# Substitutions in a minibinder for biotin carboxylase

A tyrosine sits in a surface loop of biotin carboxylase, at a site it shares with prolines, phenylalanines and arginines. Here we compare variants of a 92-residue minibinder against that site. Every structure, and every gain, loss or tie, is computed rather than measured.

Target sequence: MEKSGFVFIGPTADSIRLMGDKVSAKQAMIKAGVPCVPGSDGALPDDPKEILATARRVGYPVIIKAAGGGGGRGMRVVHTEAALINAVNMTREEAGRAFGNPEVYMEKFLENPRHVEIQILADQHKQAIWLGERDCSMQRRHQKVIEEAPAPHIPRRLIERIGDRCADACKKMGYRGAGTFEFLYENNEFYFIEMNTRVQVEHPVTEMITGIDIVQEQIRIAFGEKLRFRQKDVQFRGHAIECRINAEDPFKFIPSPGRITAWHMPGGPGVRVDSHAYDGYFVPPNYDSMIGKIISYGATREQAIARMRIALSEMVVDGIQTNVPLHRELMMDANFVEGGTSIHYLEHRLAERAKA

Starting binder: MSEEEVRDLAEAVERRAEELVEGLDDVADDNTEEFRALREFARELLRRIRRLRRTADYGSREDQEEFEDFQKRAIALGRYYEQLLRRRERRR

Predicted complex (target, then binder):
Amino acid sequence: MEKSGFVFIGPTADSIRLMGDKVSAKQAMIKAGVPCVPGSDGALPDDPKEILATARRVGYPVIIKAAGGGGGRGMRVVHTEAALINAVNMTREEAGRAFGNPEVYMEKFLENPRHVEIQILADQHKQAIWLGERDCSMQRRHQKVIEEAPAPHIPRRLIERIGDRCADACKKMGYRGAGTFEFLYENNEFYFIEMNTRVQVEHPVTEMITGIDIVQEQIRIAFGEKLRFRQKDVQFRGHAIECRINAEDPFKFIPSPGRITAWHMPGGPGVRVDSHAYDGYFVPPNYDSMIGKIISYGATREQAIARMRIALSEMVVDGIQTNVPLHRELMMDANFVEGGTSIHYLEHRLAERAKA
Amino acid sequence: MSEEEVRDLAEAVERRAEELVEGLDDVADDNTEEFRALREFARELLRRIRRLRRTADYGSREDQEEFEDFQKRAIALGRYYEQLLRRRERRR
């Protein structure tokens, strides 16, 4: 890319390779002082005394993971010291059978974390700023459903601290462009999980509260411009909420491909709709069925919720099913309205709904 | 779910996808955008189901969830297929 004579909009090839390797990314973050999930220093030893000592240092509950596994495969949560050694032995046996490698390691298990991410901008001149956080905890099986900014019920000093760490890490890495540091947050602690090197779907909530056009700034950075903003110039005002509109059954998440026969987008103060859909649009049976997003903005979170309720009531999509009814329920949900729900909340709610 | 129940789910999902592909072959001369897209995605779904069945850890929660997702997708494609067939009959 960079050697072709074209201007590439985005981070360098070195940064993409670094952040695409989970081990290298974790090492870079540790070096930069960005907190990661506590764990063993590599594979667990055979000696039960050392395993027990590691777990006491890490702190229960712990999770035992197969080194060759991923995405929930080959792992076991351990809540008590009495269960630890048996769990390690069972996980080793399963890992050996499933992956041909019995190696396991240990991490702190986060029971009810929130998914909170930090938006950054970094120029080609080793300067970086953070543009605040997004709370993406309303998700199902790692698919985000609602995003909002700022995150409710997180002390601002903690956000400032982790934001500064993310910006400093970008300066040390020589990162350029827009990026997002994703964290799990629990008990006033942030734990790095990954860095996204692309502008994300949910970036509009950050734009709405800061007034900064992230896509435009990324283009300027690609052409070699210095950041136009110092960290102190970034102001956070109001609250924004984004609902992803998917072509799917609203409560079972069964995709609903087909032709849209009527499409009516909501409007009004503090409401923005980003969509490629229109009357007659064919929604193919893709794996990702997002057809648009509704963004509300208000001076307060309560106003942003109220505006989203009105917007969802005005939305009309005929010809296919959408998750608009799910969003209507979530905007009335007492726990969502209070704010601060974990990444497990939506799945729990859907399970309880199915029982009724 | 037990490992045996997950294996039963995987078999049923593959059978459903196979039946869909076979039905789409029966209307292979219909070249509307909708039927072309459905044929393409049904065949891709079947390929993915077969690949996972060859490599699955039936005790793994992740693989169980993937078979559940395949089931939802097979149901969705089947519903859409019936919708397209009804529309095709109205055109005749």
């Amino acid at each position: 890319m960079e050697k072709s004579g074209f201007v590439f909009i985005g981070p360098t090839a070195d940064s993409i390779r670094l952040m695409g390797d989970k081990v290298s990314a974790k090492q870079a973050m540790i070096k930069a002082g960005v907190p990661c999930v506590p764990g063993s220093d590599g594979a667990l030893p055979d000696d039960p005394k050392e395993i027990l000592a590691t777990a006491r240092r890490v702190g229960y509950p712990v999770i035992i993971k197969a080194a060759g596994g991923g995405g929930g495969r080959g792992m076991r949560v351990v809540h008590t010291e009495a269960a630890l050694i048996n769990a390690v032995n069972m996980t080793r046996e399963e890992a050996g059978r499933a992956f041909g490698n019995p190696e396991v390691y240990m991490e702190k298990f986060l029971e009810n974390p929130r998914h909170v991410e930090i938006q950054i901008l970094a120029d080609q001149h080793k300067q970086a700023i953070w543009l605040g956080e997004r709370d993406c905890s309303m998700q199902r099986r790692h698919q985000k459903v609602i995003e909002e900014a700022p995150a409710p019920h997180i002390p601002r000093r903690l956000i400032e601290r982790i934001g500064d760490r993310c910006a400093d890490a970008c300066k040390k890495m020589g990162y350029r462009g827009a990026g997002t540091f994703e964290f799990l947050y629990e008990n006033n602690e942030f734990y790095f999980i990954e860095m996204n090197t692309r502008v994300q779907v949910e970036h509009p909530v950050t734009e709405m509260i800061t007034g900064i056009d992230i896509v435009q700034e990324q283009i300027r950075i690609a052409f070699g411009e210095k950041l136009r903003f110092r960290q102190k110039d970034v102001q956070f005002r109001g609250h924004a909420i984004e609902c992803r509109i998917n072509a799917e059954d609203p409560f079972k998440f069964i995709p609903s491909p087909g032709r849209i026969t009527a499409w009516h987008m909501p409007g009004g103060p503090g409401v923005r709709v980003d969509s490629h859909a229109y009357d007659g649009y064919f929604v193919p049976p893709n794996y990702d069925s997002m057809i648009g997003k509704i963004i509300s903005y208000g001076a307060t979170r309560e106003q942003a919720i109220a505006r989203m309720r009105i917007a969802l009531s005005e939305m009309v999509v005929d010809g296919i099913q959408t998750n608009v009814p799910l969003h209507r329920e979530l905007m009335m949900d007492a726990n969502f309205v209070e704010g601060g729900t974990s990444i497990h909340y939506l799945e729990h709610r859907l399970a309880e709904r199915a029982k009724a | 779910m037990s490992e045996e129940e997950v294996r039963d789910l995987a078999e049923a999902v593959e059978r459903r996808a196979e039946e869909l592909v076979e039905g789409l072959d029966d209307v292979a001369d219909d070249n509307t955008e909708e039927f072309r897209a459905l044929r393409e995605f049904a065949r891709e779904l079947l390929r993915r189901i077969r690949r996972l069945r060859r490599t699955a850890d039936y005790g793994s929660r992740e693989d169980q969830e993937e078979f559940e997702d395949f089931q939802k997708r097979a149901i969705a494609l089947g519903r859409y297929y019936e919708q397209l067939l009804r529309r095709r009959e109205r055109r005749r």

The binder meets the target with helices 2 and 3. Each step makes one substitution in the reference, meaning the best design so far.

## 1. Leu38→Ser

Is Leu38→Ser, in helix 2, a favourable change? Yes, predicted binding improves greatly, and this variant becomes the reference.

Both side chains only graze target Pro285, but binder Phe41, Leu45 and Phe70 now settle against target Tyr287. The smaller residue may give the helices room to close around that ring.

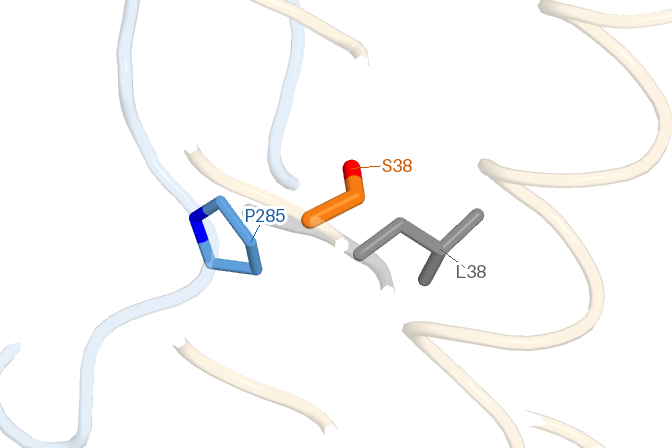
Leu38→Ser beside target Pro285, with the old side chain gray, the new one orange and the target blue. Each close-up shows one of several predicted models, with close polar atoms joined by dashes; the description keeps to bonds found in a majority of the models.

## 2. Arg79→Glu

Is the Arg79→Glu variant worse at binding than the reference? Yes, it is predicted to be worse.

In helix 3, arginine brushes target Ile254, whereas glutamate finds no lasting partner. Binder Leu45 also leaves target Tyr287. Arginine's long reach may be useful here.

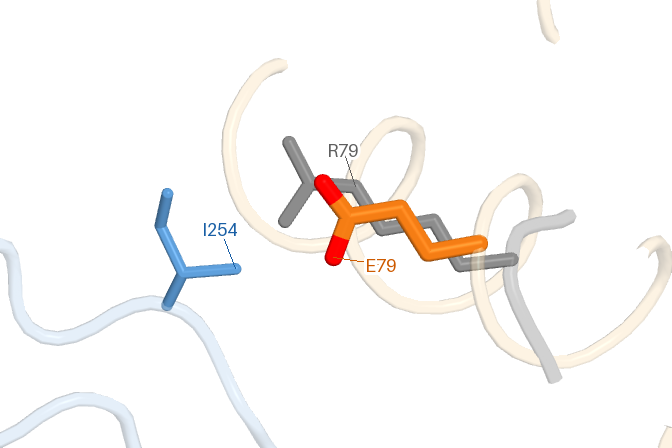
Arg79→Glu beside target Ile254.

## 3. Glu65→Arg

Is binding better after Glu65→Arg, or not? No, computed binding is worse.

Either helix 3 residue lies against target Arg141, but arginine brings a positive charge where there was a negative one. Repulsion is the likely cost.

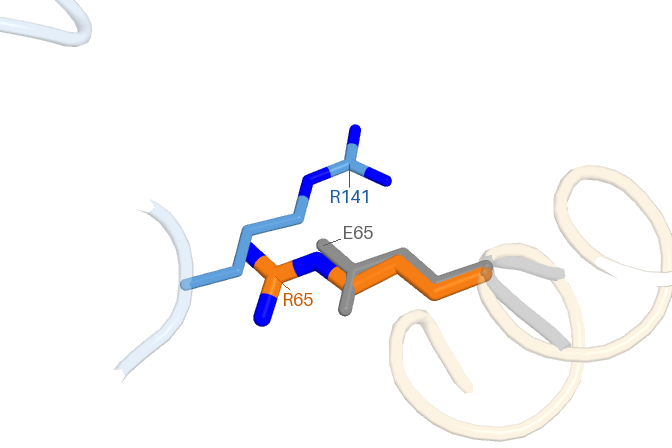
Glu65→Arg, overlaid near target Arg141.

## 4. Phe70→Val

Does Phe70→Val favour binding? No, the prediction is unfavourable.

Phenylalanine reaches from helix 3 to target Tyr287, and valine falls short. Binder Phe41, Leu45 and Arg48 lose that tyrosine too, although Ala37 gains target Pro285. The large ring seems to support a whole cluster.

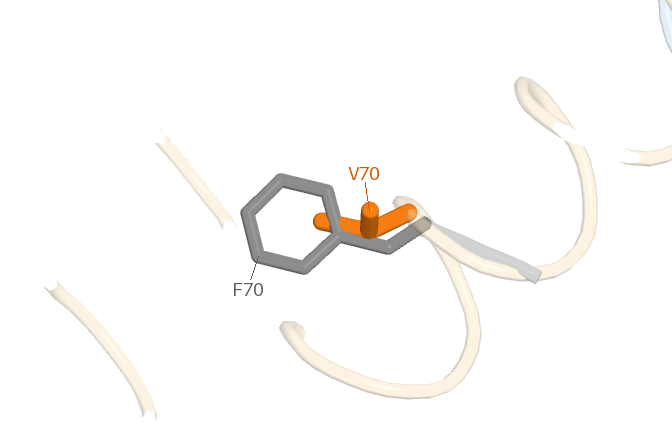
Phe70→Val overlaid, with no target residue near enough to draw.

## 5. Asp57→Tyr

Does the Asp57→Tyr variant bind less well than the reference? No, their predicted binding is comparable, so Asp57 stays.

This loop aspartate skims target Gly70. Tyrosine rests against target Arg76 and Met90 and hydrogen-bonds to Asn86, while binder Glu65 gains a salt bridge with target Arg141. Added contacts do not guarantee an advantage.

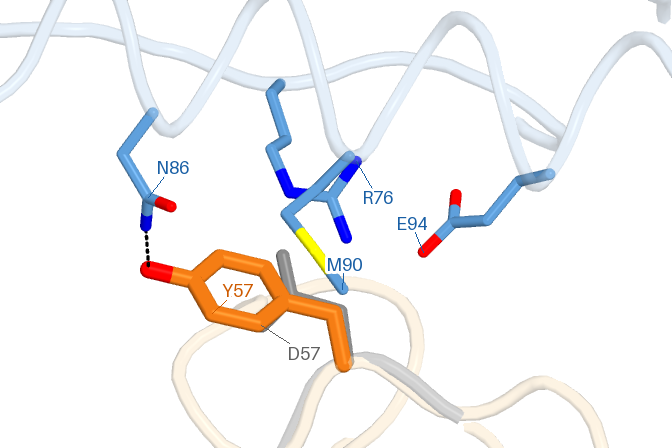
Asp57→Tyr, overlaid among target Arg76, Asn86, Met90 and Glu94.

## 6. Arg79→Val

Does binding improve after Arg79→Val, or not? No, it is expected to weaken.

Like glutamate, valine gives up the light contact with target Ile254, and binder Leu45 slips off target Tyr287. Since an acid and a hydrophobic residue both fare worse, arginine's length or charge may matter.

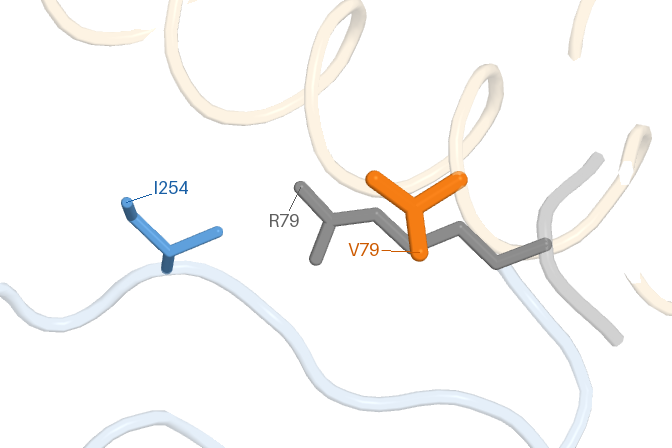
Arg79→Val beside target Ile254.

## 7. Arg61→Gln

Would you call Arg61→Gln favourable? It is predicted to be neutral, and the reference stands.

In helix 3, glutamine removes a like-charge pairing with target Arg141, but a backbone hydrogen bond to target Gly71 also goes, so the effects may cancel. Binder Leu45 again loses target Tyr287, suggesting that this loss alone cannot explain the results at position 79.

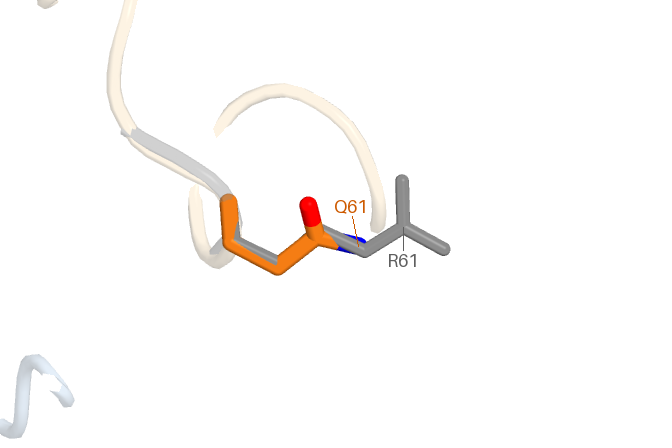
Arg61→Gln overlaid, with no target residue near enough to draw.

## 8. Lys72→Leu

Is the Lys72→Leu variant a poorer binder than the reference? No, it is predicted to be better, and Leu72 is carried forward with Ser38.

This helix 3 lysine hydrogen-bonds to the backbone of target Lys252 and leans on Ile254, but sits near target Arg140 and Arg141. Leucine only brushes the target loop from Lys252 to Pro255. Relief from repulsion probably outweighs the lost bond.

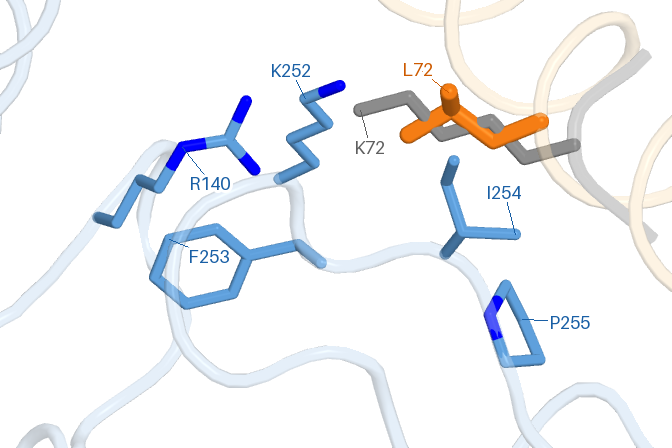
Lys72→Leu with target Arg140 and Lys252 through Pro255.

## 9. Ala76→Gly

Is binding stronger after Ala76→Gly, or not? Yes, modelled binding improves, and Gly76 joins the reference.

Alanine presses from helix 3 onto target Pro255, while glycine lightly meets Ile254, Pro255 and Pro257. Binder Leu72 now packs against target Phe253, and binder Arg73 leaves Pro255. Removing the methyl group may let the helix fit this loop more comfortably.

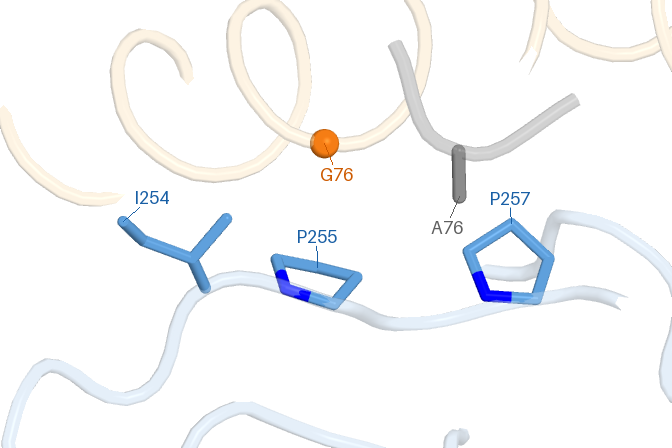
Ala76→Gly facing target Ile254, Pro255 and Pro257.

## 10. Leu52→Asp

Is Leu52→Asp a helpful change? In the prediction it neither helps nor harms, so Leu52 remains.

Neither helix 2 residue holds a contact with the target. Elsewhere, binder Asp69 gains a salt bridge with target Arg141, perhaps offsetting binder Arg73's lost hydrogen bond to the backbone of target Asn286.

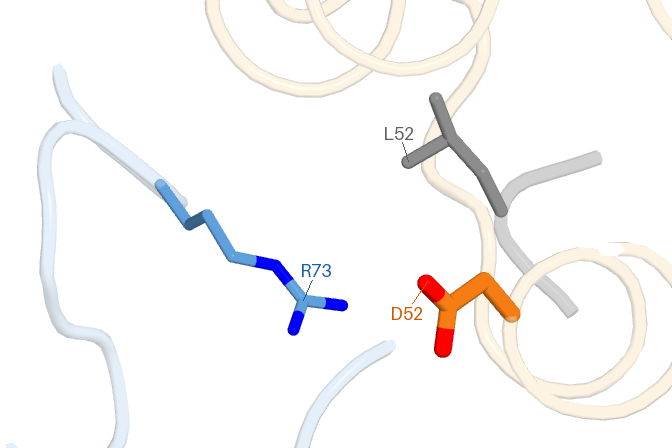
Leu52→Asp with target Arg73.

## 11. Glu62→Asn

Does the Glu62→Asn variant fall behind the reference? No, computed binding is similar, and Glu62 is retained.

In helix 3, glutamate lies against target Gly72. Asparagine meets neighbouring Gly71 instead and forms a backbone-to-backbone hydrogen bond, apparently an even trade.

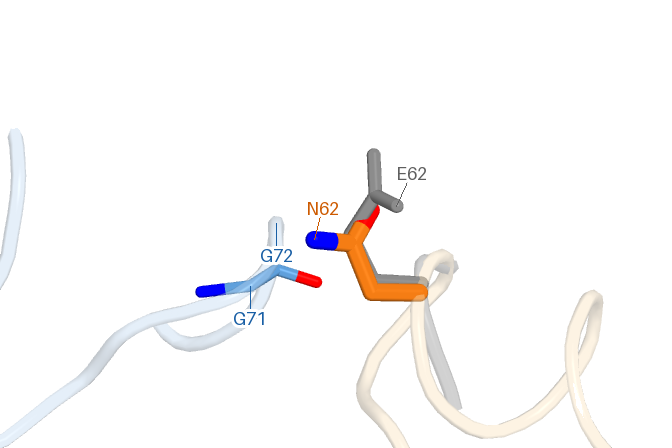
Glu62→Asn, overlaid near target Gly71 and Gly72.

## 12. Gly76→Leu

Is binding better after Gly76→Leu, or not? No, it is predicted to be far worse.

The variant cannot be placed reliably on the target, so its contacts are unknown. Leucine plausibly crowds the loop around target Pro255, which fits the preference for glycine over alanine.

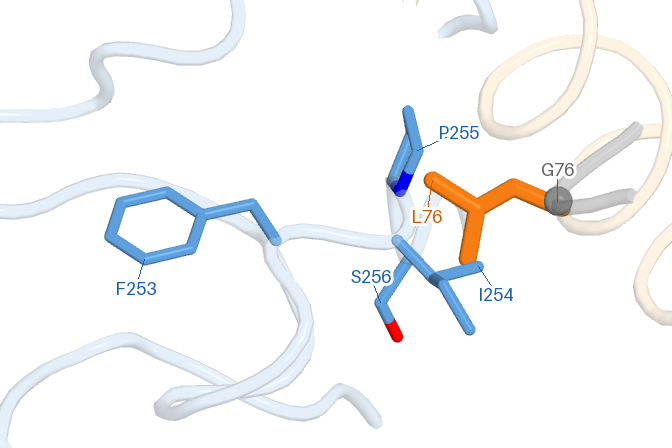
Gly76→Leu laid onto the earlier pose, beside target Phe253 through Ser256.

## 13. Glu44→His

Does Glu44→His benefit binding? Its predicted effect is neutral, leaving the reference unchanged.

From helix 2, glutamate scarcely reaches target Tyr287, while histidine packs against it and forms a hydrogen bond. Binder Asp57 also gains a salt bridge with target Arg73, and binder Ser60 a hydrogen bond to target Gly71. These contacts leave the tie unexplained.

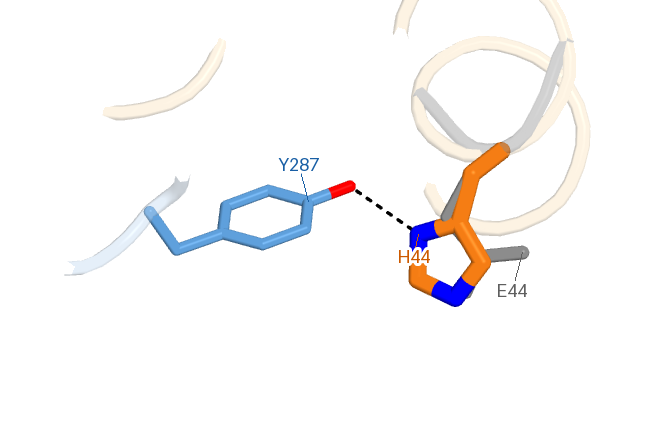
Glu44→His, overlaid beside target Tyr287.

## 14. Phe41→Val

Is the Phe41→Val variant worse than the reference? Yes, its expected binding is weaker.

From helix 2, phenylalanine spans target Pro285, Asn286 and Tyr287. Valine keeps only Pro285, and binder Arg73 loses its hydrogen bond to target Asn286. The ring's breadth appears necessary to cover this loop.

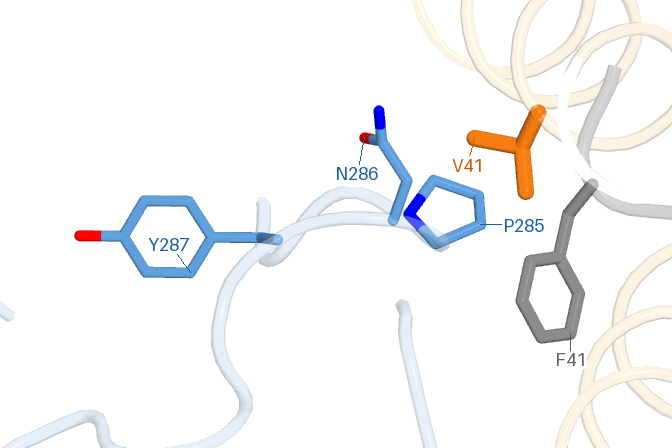
Phe41→Val against target Pro285, Asn286 and Tyr287.

## What the target asks of a binder

The best design in the series combines Leu38→Ser, Lys72→Leu and Ala76→Gly. It is predicted to bind far better than the start, with a confidently modelled interface.

Final binder: MSEEEVRDLAEAVERRAEELVEGLDDVADDNTEEFRASREFARELLRRIRRLRRTADYGSREDQEEFEDFQLRAIGLGRYYEQLLRRRERRR

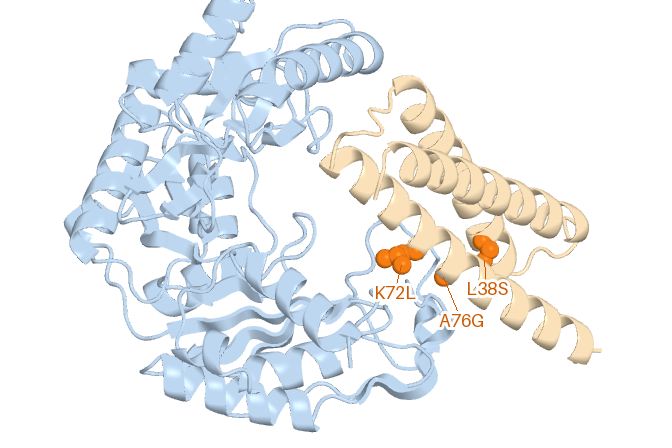
The final complex, with the target pale blue, the binder pale orange and the substituted side chains as orange spheres.

The predictions favour large aromatic residues at binder positions 41 and 70, surrounding target Tyr287 together with Leu45, Arg48 and the binder's Arg73. Binder Glu33 and Glu34 pair with target Arg259, while binder Ala37, Ile75, Leu77 and Tyr80 cover nonpolar surface, though no step tests these positions.

Near target Arg140 and Arg141, the favoured binder keeps acidic Glu65, alongside the untested Glu68, and carries an uncharged residue at 72. Small residues are preferred at 38 and 76, and arginine at 79. The predictions argue against positive charge at 65 or 72, bulk at 76, and trimming either phenylalanine to valine.